# Fitting a nanobody to the immunity protein Imm1

On Imm1, an immunity protein from Actinomycetes, the surface this nanobody covers is made of beta strands and their neighboring loops. The strands display tryptophan, methionine, leucine and tyrosine side chains alongside polar and acidic ones, and the loops add several aspartates. Every structure and outcome here comes from a computer model's prediction of the interface, and none is a laboratory measurement.

The target sequence: MESWTLTDGAAPMSADTVTEVLRSRIAAGKLDTWLESASGRSLAVVSNTERAMVMLLEHPGDPGEHAADPGADADGWSDGFELSNGQSDEYPDTDTVPLGEAFRIVRHILATGRPPADAAWVVDR

The starting nanobody: QLQLVESGGGLVQAGGSMRLSCAASRNIGSYHLGWHRQAPGKQRELVAKIYKGKTSYADSVKGRFTISRDNTKNTVYLQMNSLKVEDTAVYYCAAKQPGFSEYYWGQGTQVTVSS

Residues are numbered sequentially along each chain, without an antibody numbering scheme. Each step changes the nanobody, usually in its binding loops CDR1, CDR2 and CDR3, and is compared with the running best from which it is made.

## CDR3, CDR1 and the Imm1 strands and loops

What does K96R do in the nanobody's CDR3? Computed binding goes up, and this becomes the running best. K96 forms a salt bridge with Imm1's D89, and arginine keeps it while also resting against the target's Q87, plausibly thanks to its broad, flat charged group. Nearby, the binder's H32 comes into contact with target Y91, while its G99 loses backbone hydrogen bonds to target D89 and Y91.

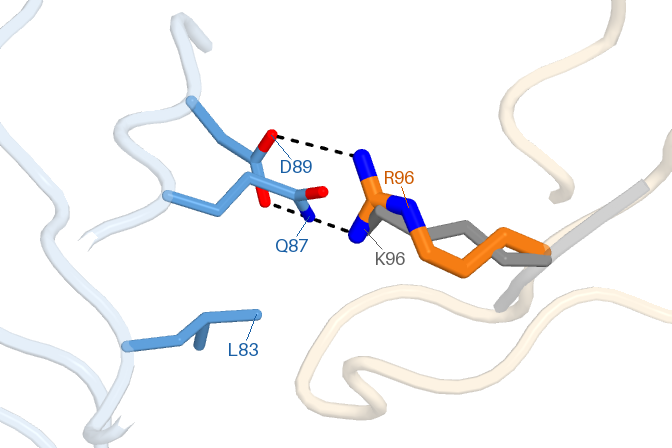
K96R is shown with the old side chain in gray, the new one in orange, and target residues L83, Q87 and D89 in blue. Each close-up shows one of several predicted models, with close polar atoms joined by dashes; the description keeps to bonds found in a majority of the models.

How do R26K and Q97R fare together? The pair ranks far worse and is dropped. R26 hydrogen-bonds to the backbone of Imm1's G61, which lysine only grazes. Q97 bonds to the backbone of target D62 and P63; arginine keeps the D62 bond and meets target L57, but loses the P63 bond. Both changes remove bonds to the same loop, so either could be responsible.

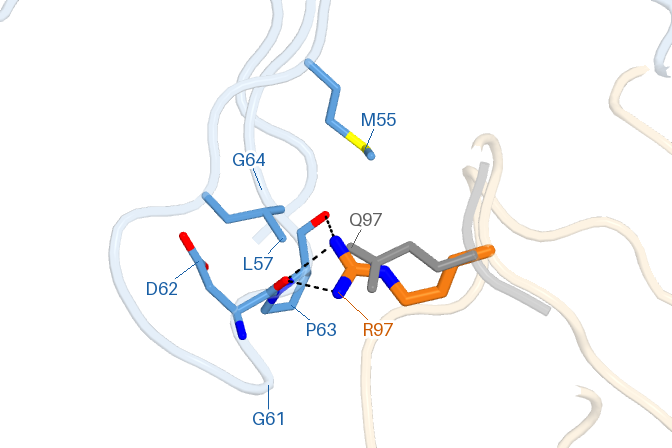
Q97R is shown beside target M55, L57 and the loop from G61 to G64.

What about Q97W alone? It brings a large predicted loss. Tryptophan lies against Imm1's L57, D62 and P63 but makes none of glutamine's hydrogen bonds to the backbone, and the binder's K52 loses contact with target W77. This loop seems to need a well-placed polar partner more than extra nonpolar surface.

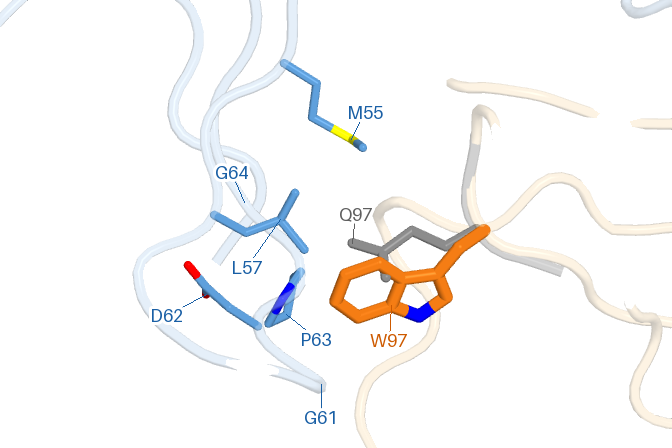
Q97W is shown with target L57, G61, D62 and P63.

Does I28V, in CDR1, make a difference? The ranking is about the same, and I28 stays. Neither isoleucine nor the smaller valine makes steady contact with Imm1, which fits the flat result.

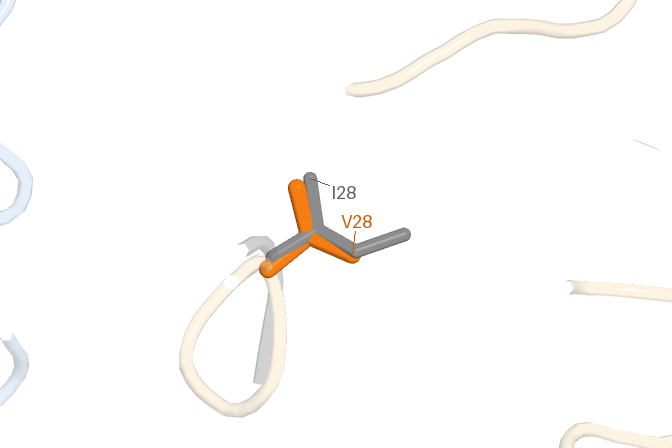
I28V is shown with no target residue close enough to draw.

What happens with P98I, back in CDR3? The design ranks lower. Proline sits against Imm1's Y91, while isoleucine touches target M53 and M55 as well. The binder's S30 gains a hydrogen bond to target D124, but its H32 comes away from Y91. These contacts do not readily explain the loss, though a branched side chain in place of proline's ring might disturb the loop's shape.

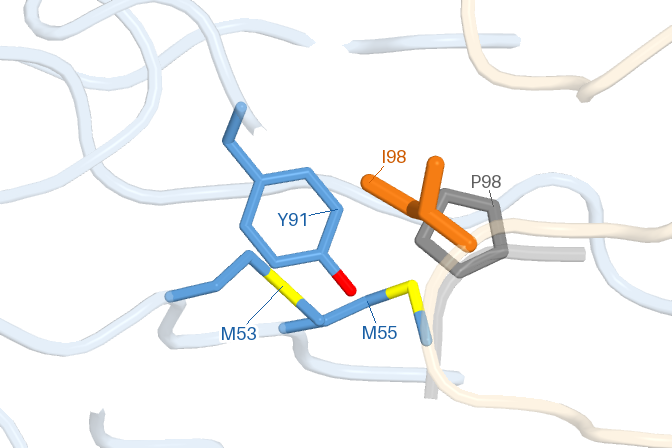
P98I is shown next to target M53, M55 and Y91.

## CDR2, CDR3 and the stretch from Imm1's W77 to D95

What comes of combining T55A and S101T? The result is a predicted gain, and both changes enter the running best. Binder position 55 has no steady contact with Imm1 before or after. At 101, serine touches target N85, and threonine, with its extra methyl group, also reaches target L83. The binder's K52 meanwhile loses contact with target W77. The L83 contact is a tempting explanation, but neither change is tested alone.

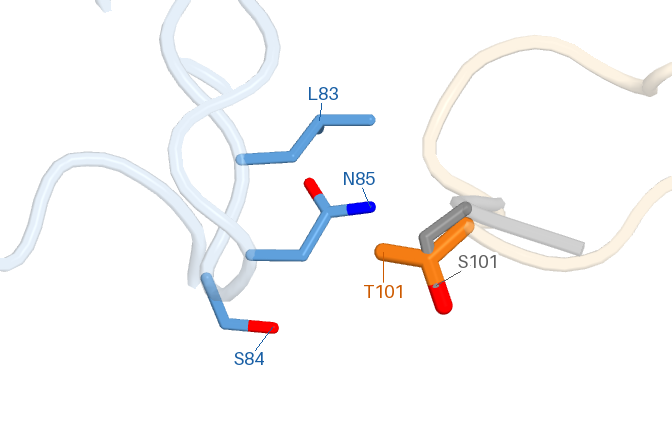
S101T is shown alongside target L83, S84 and N85.

How does the calculation treat K52V in CDR2? It ranks about level, so lysine is kept. K52 forms a salt bridge with Imm1's D95, whereas the short, uncharged valine only brushes target P92 and D95. That bridge appears to contribute little, as is common for charge pairs exposed to water.

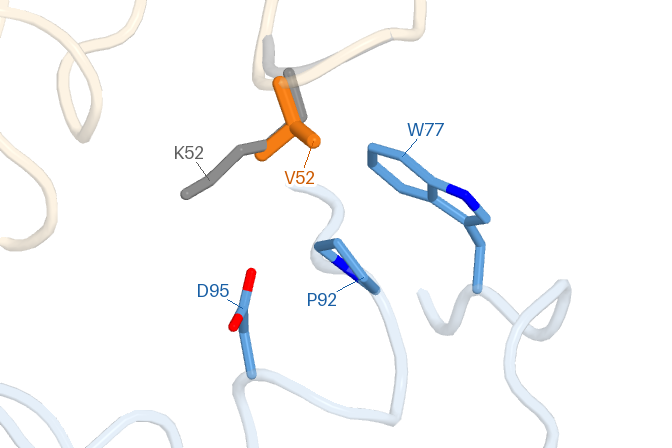
K52V is shown near target W77, P92 and D95.

## CDR3 opposite Imm1's Q87 and D89

What is the effect of R96H? Computed binding goes down. Histidine hydrogen-bonds to Imm1's Q87 and D89 in place of arginine's salt bridge to D89. Elsewhere, the binder's Y103 meets Q87 and its K52 loses the bridge to target D95. Histidine is shorter and mostly uncharged at neutral pH, so its hydrogen bonds are probably an incomplete substitute for the charge pair.

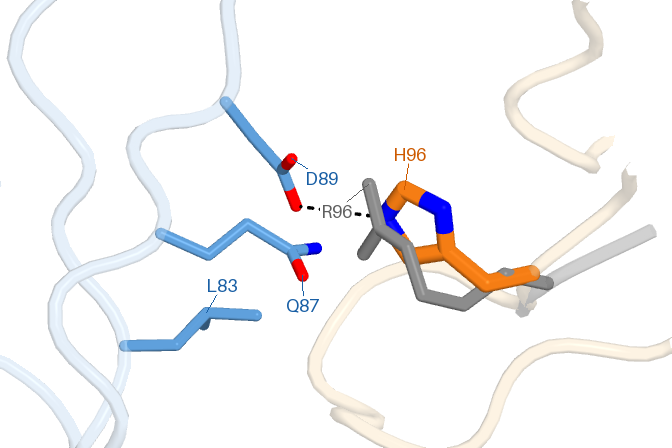
R96H is shown facing target L83, Q87 and D89.

And R96S? This change is strongly disfavored by the calculation. Serine loses the bridge to Imm1's D89 and scarcely reaches target Q87. The binder's F100 also parts from target M55, and its K52 from target D95. With neither arginine's charge nor histidine's reach, serine seems to leave this site without a partner.

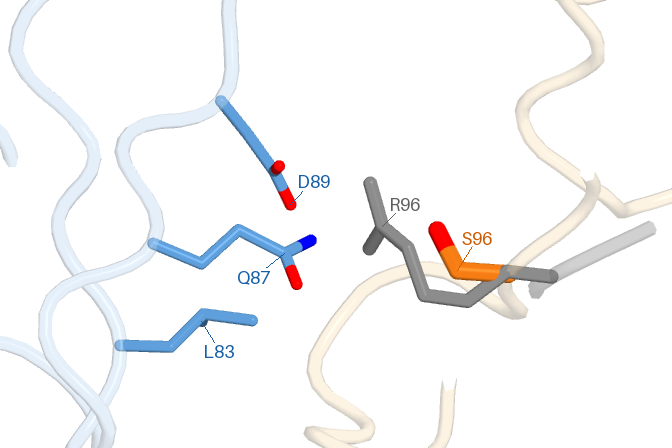
R96S is shown with target L83, Q87 and D89.

Where does R96N with G99I land? It ranks far below the running best. Asparagine gives up the salt bridge and only skims Imm1's Q87 and D89. G99, which now has a backbone hydrogen bond to target W34, becomes an isoleucine that presses against target W34, V46 and M55 and bonds through its backbone to Y91. The binder's H32 loses its hold on Y91, and its R26 loses the bond to target G61. The missing charge at 96 is a likely contributor, but the effect of G99I cannot be separated from it.

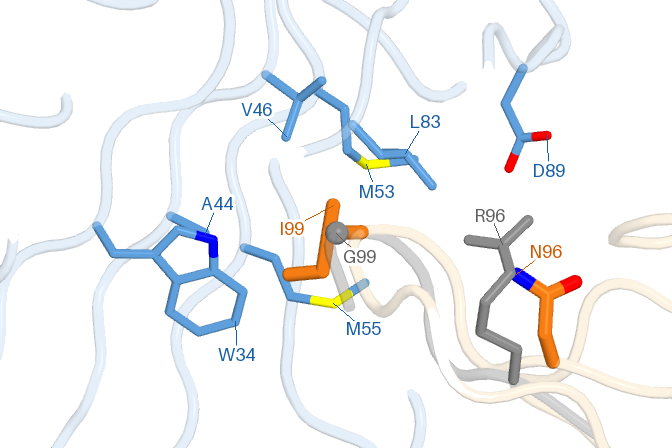
G99I and R96N are shown among target W34, V46, M55, L83 and D89.

What does the return to lysine, R96K, do? It ranks worse, and R96 stays. Both side chains bridge to Imm1's D89. With lysine, the binder's G99 regains its backbone bonds to target D89 and Y91, but its H32 loses contact with both, including a hydrogen bond to Y91. This mirrors the first step and suggests that arginine's shape, along with the accompanying H32 contacts, matters beyond its charge.

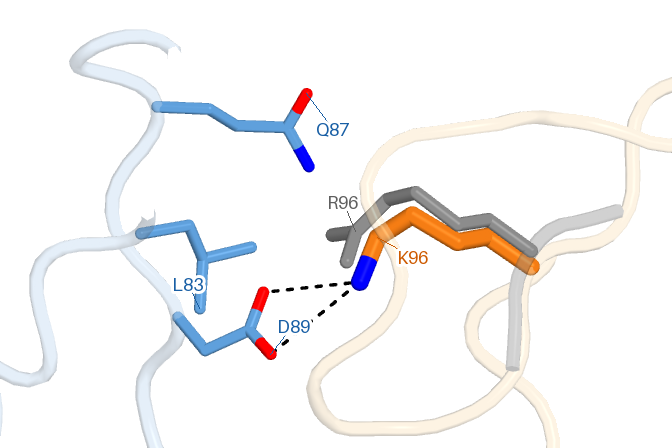
R96K is shown beside target L83, Q87 and D89.

## CDR2 and CDR3 around Imm1's tryptophans

What do K54R and T101Q do as a pair? Computed binding is essentially unchanged, and neither is carried forward. Arginine at 54 does what lysine does, lying against Imm1's W77 and bridging to its E90. Glutamine at 101 keeps the contacts with target L83 and N85, adding a hydrogen bond to S84 and a backbone bond to Q87. The new bonds bring no evident benefit, perhaps because they replace bonds to water.

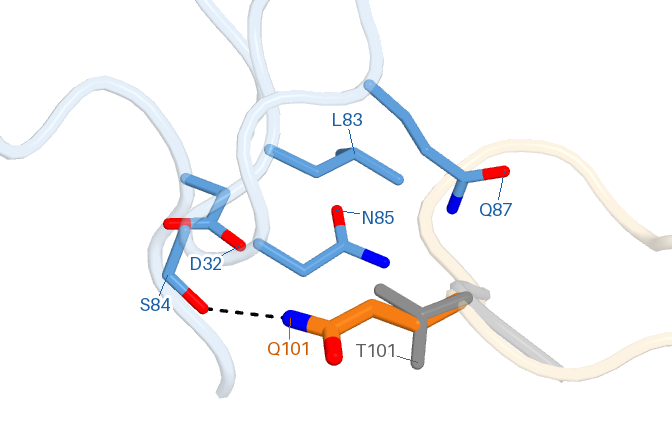
T101Q is shown with target L83, S84, N85 and Q87.

How does the interface respond to F100P? There is a large predicted loss, and the nanobody shifts on the target. Phenylalanine nestles against Imm1's W34, M55 and L57, whereas proline ends up by target D32 and N85. New contacts form, including a salt bridge from binder K49 to target E90, but CDR1 loses hydrogen bonds to target G61 and Y91 and its S30 leaves D124. The aromatic ring probably anchors the pose, although proline's restricted backbone may add to the damage.

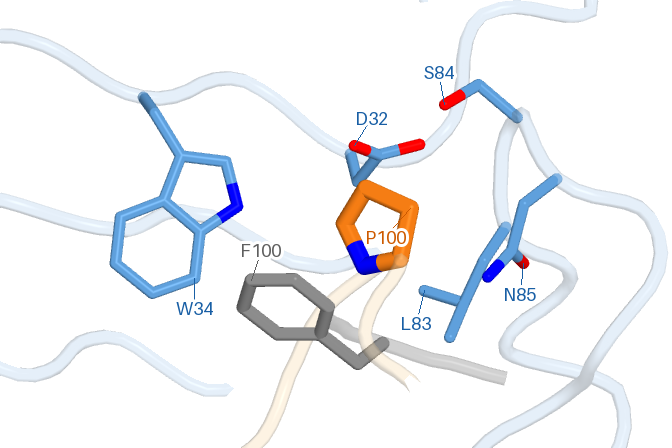
F100P is shown with the old binder laid onto the new pose, near target D32, W34, L83, S84 and N85.

What does K54R do by itself? The ranking holds steady, and K54 remains. Either side chain offers a long carbon stretch to Imm1's W77 and a positive tip to its E90. Unlike position 96, this site seems indifferent to which basic residue it gets.

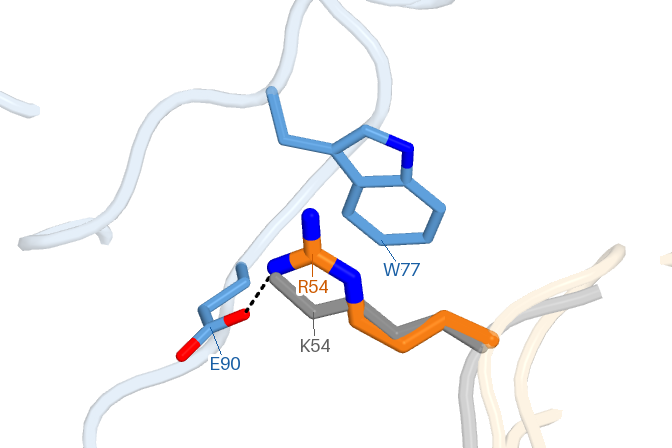
K54R is shown next to target W77 and E90.

## CDR1 and CDR3 near Imm1's D124 and P63

What follows from S30N in CDR1? The design ranks higher and becomes the running best. Serine simply touches Imm1's D124, while asparagine keeps that contact and adds a hydrogen bond. Its longer amide side chain is a good donor to a carboxylate, which likely accounts for the gain. The bridge from binder K52 to target D95 disappears, another sign that it is dispensable.

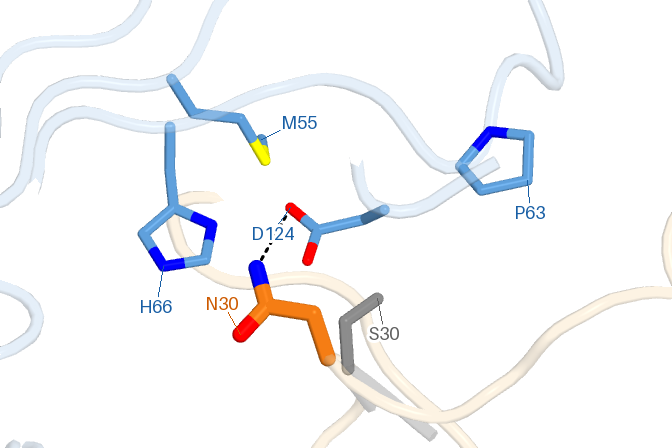
S30N is shown with target M55, P63, H66 and D124.

How about N30E together with Y103F? Computed binding falls sharply. Glutamate still touches Imm1's D124, but loses the hydrogen bond and puts one negative charge beside another. The binder's N27 loses its contacts with target D124 and R125, and its Y31 leaves target P63, although the K52 bridge returns. At 103, both tyrosine and phenylalanine hardly reach target Q87. Charge repulsion is the likelier cause, but Y103F cannot be ruled out.

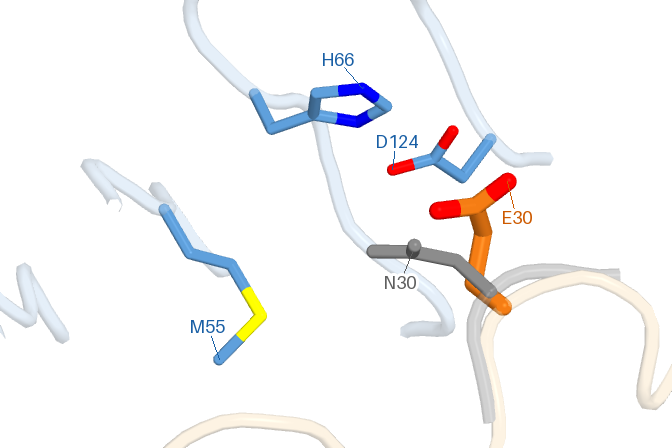
N30E is shown near target M55, H66 and D124.

What is the result of R26N with P98A? The two designs rank about equally, so the running best stands. Asparagine at 26 stays against Imm1's P63 but loses arginine's bond to the G61 backbone. P98 by now touches target M53, M55 and Y91, all of which alanine only grazes. Among other shifts, binder N30 loses its bond to target D124, while binder N27 meets P63 and the K52 bridge forms again. The contacts do not explain why these losses cost so little.

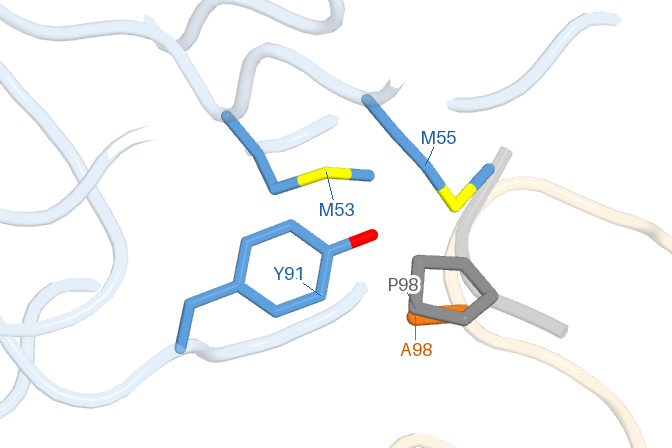
P98A is shown beside target M53, M55 and Y91.

## The whole interface

The best design overall carries S30N, T55A, K96R and S101T. It ranks far better than the starting nanobody, and its interface is predicted with confidence.

Its sequence: QLQLVESGGGLVQAGGSMRLSCAASRNIGNYHLGWHRQAPGKQRELVAKIYKGKASYADSVKGRFTISRDNTKNTVYLQMNSLKVEDTAVYYCAARQPGFTEYYWGQGTQVTVSS

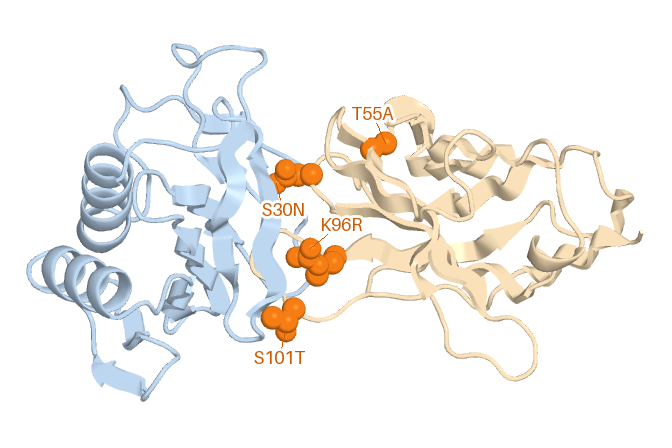
The final complex is shown with Imm1 in pale blue, the nanobody in pale orange, and the side chains that differ from the start as orange spheres.

## What Imm1 wants from a binder

The predictions put much of the weight on CDR3. They favor arginine at binder position 96, opposite target D89, over lysine and histidine, and far over serine. At 97 they favor glutamine, which hydrogen-bonds to the backbone of target D62 and P63. At 100 they favor phenylalanine against the hydrophobic patch of target W34, M55 and L57, though proline is the only alternative tried. The best design also keeps P98 and G99, and has threonine at 101 against target L83 and N85, a change whose predicted gain is shared with T55A.

In CDR1, the calculation favors asparagine at 30 as a neutral hydrogen-bond donor to target D124. CDR2 looks more tolerant. Its untested Y51 rests on target W77, Y91 and P92, position 54 takes either lysine or arginine opposite target E90, and position 52 can do without its charge.

The predictions argue against a short or uncharged residue at 96, tryptophan at 97, isoleucine at 98, proline at 100 and, probably, an acidic residue at 30. Extra contact alone is a poor guide, since both Q97W and P98I touch more of Imm1 and still rank lower. The favored side chains match what they face: charge or a donor at the target's aspartates, an amide at its loop backbone, and an aromatic ring on its hydrophobic patch.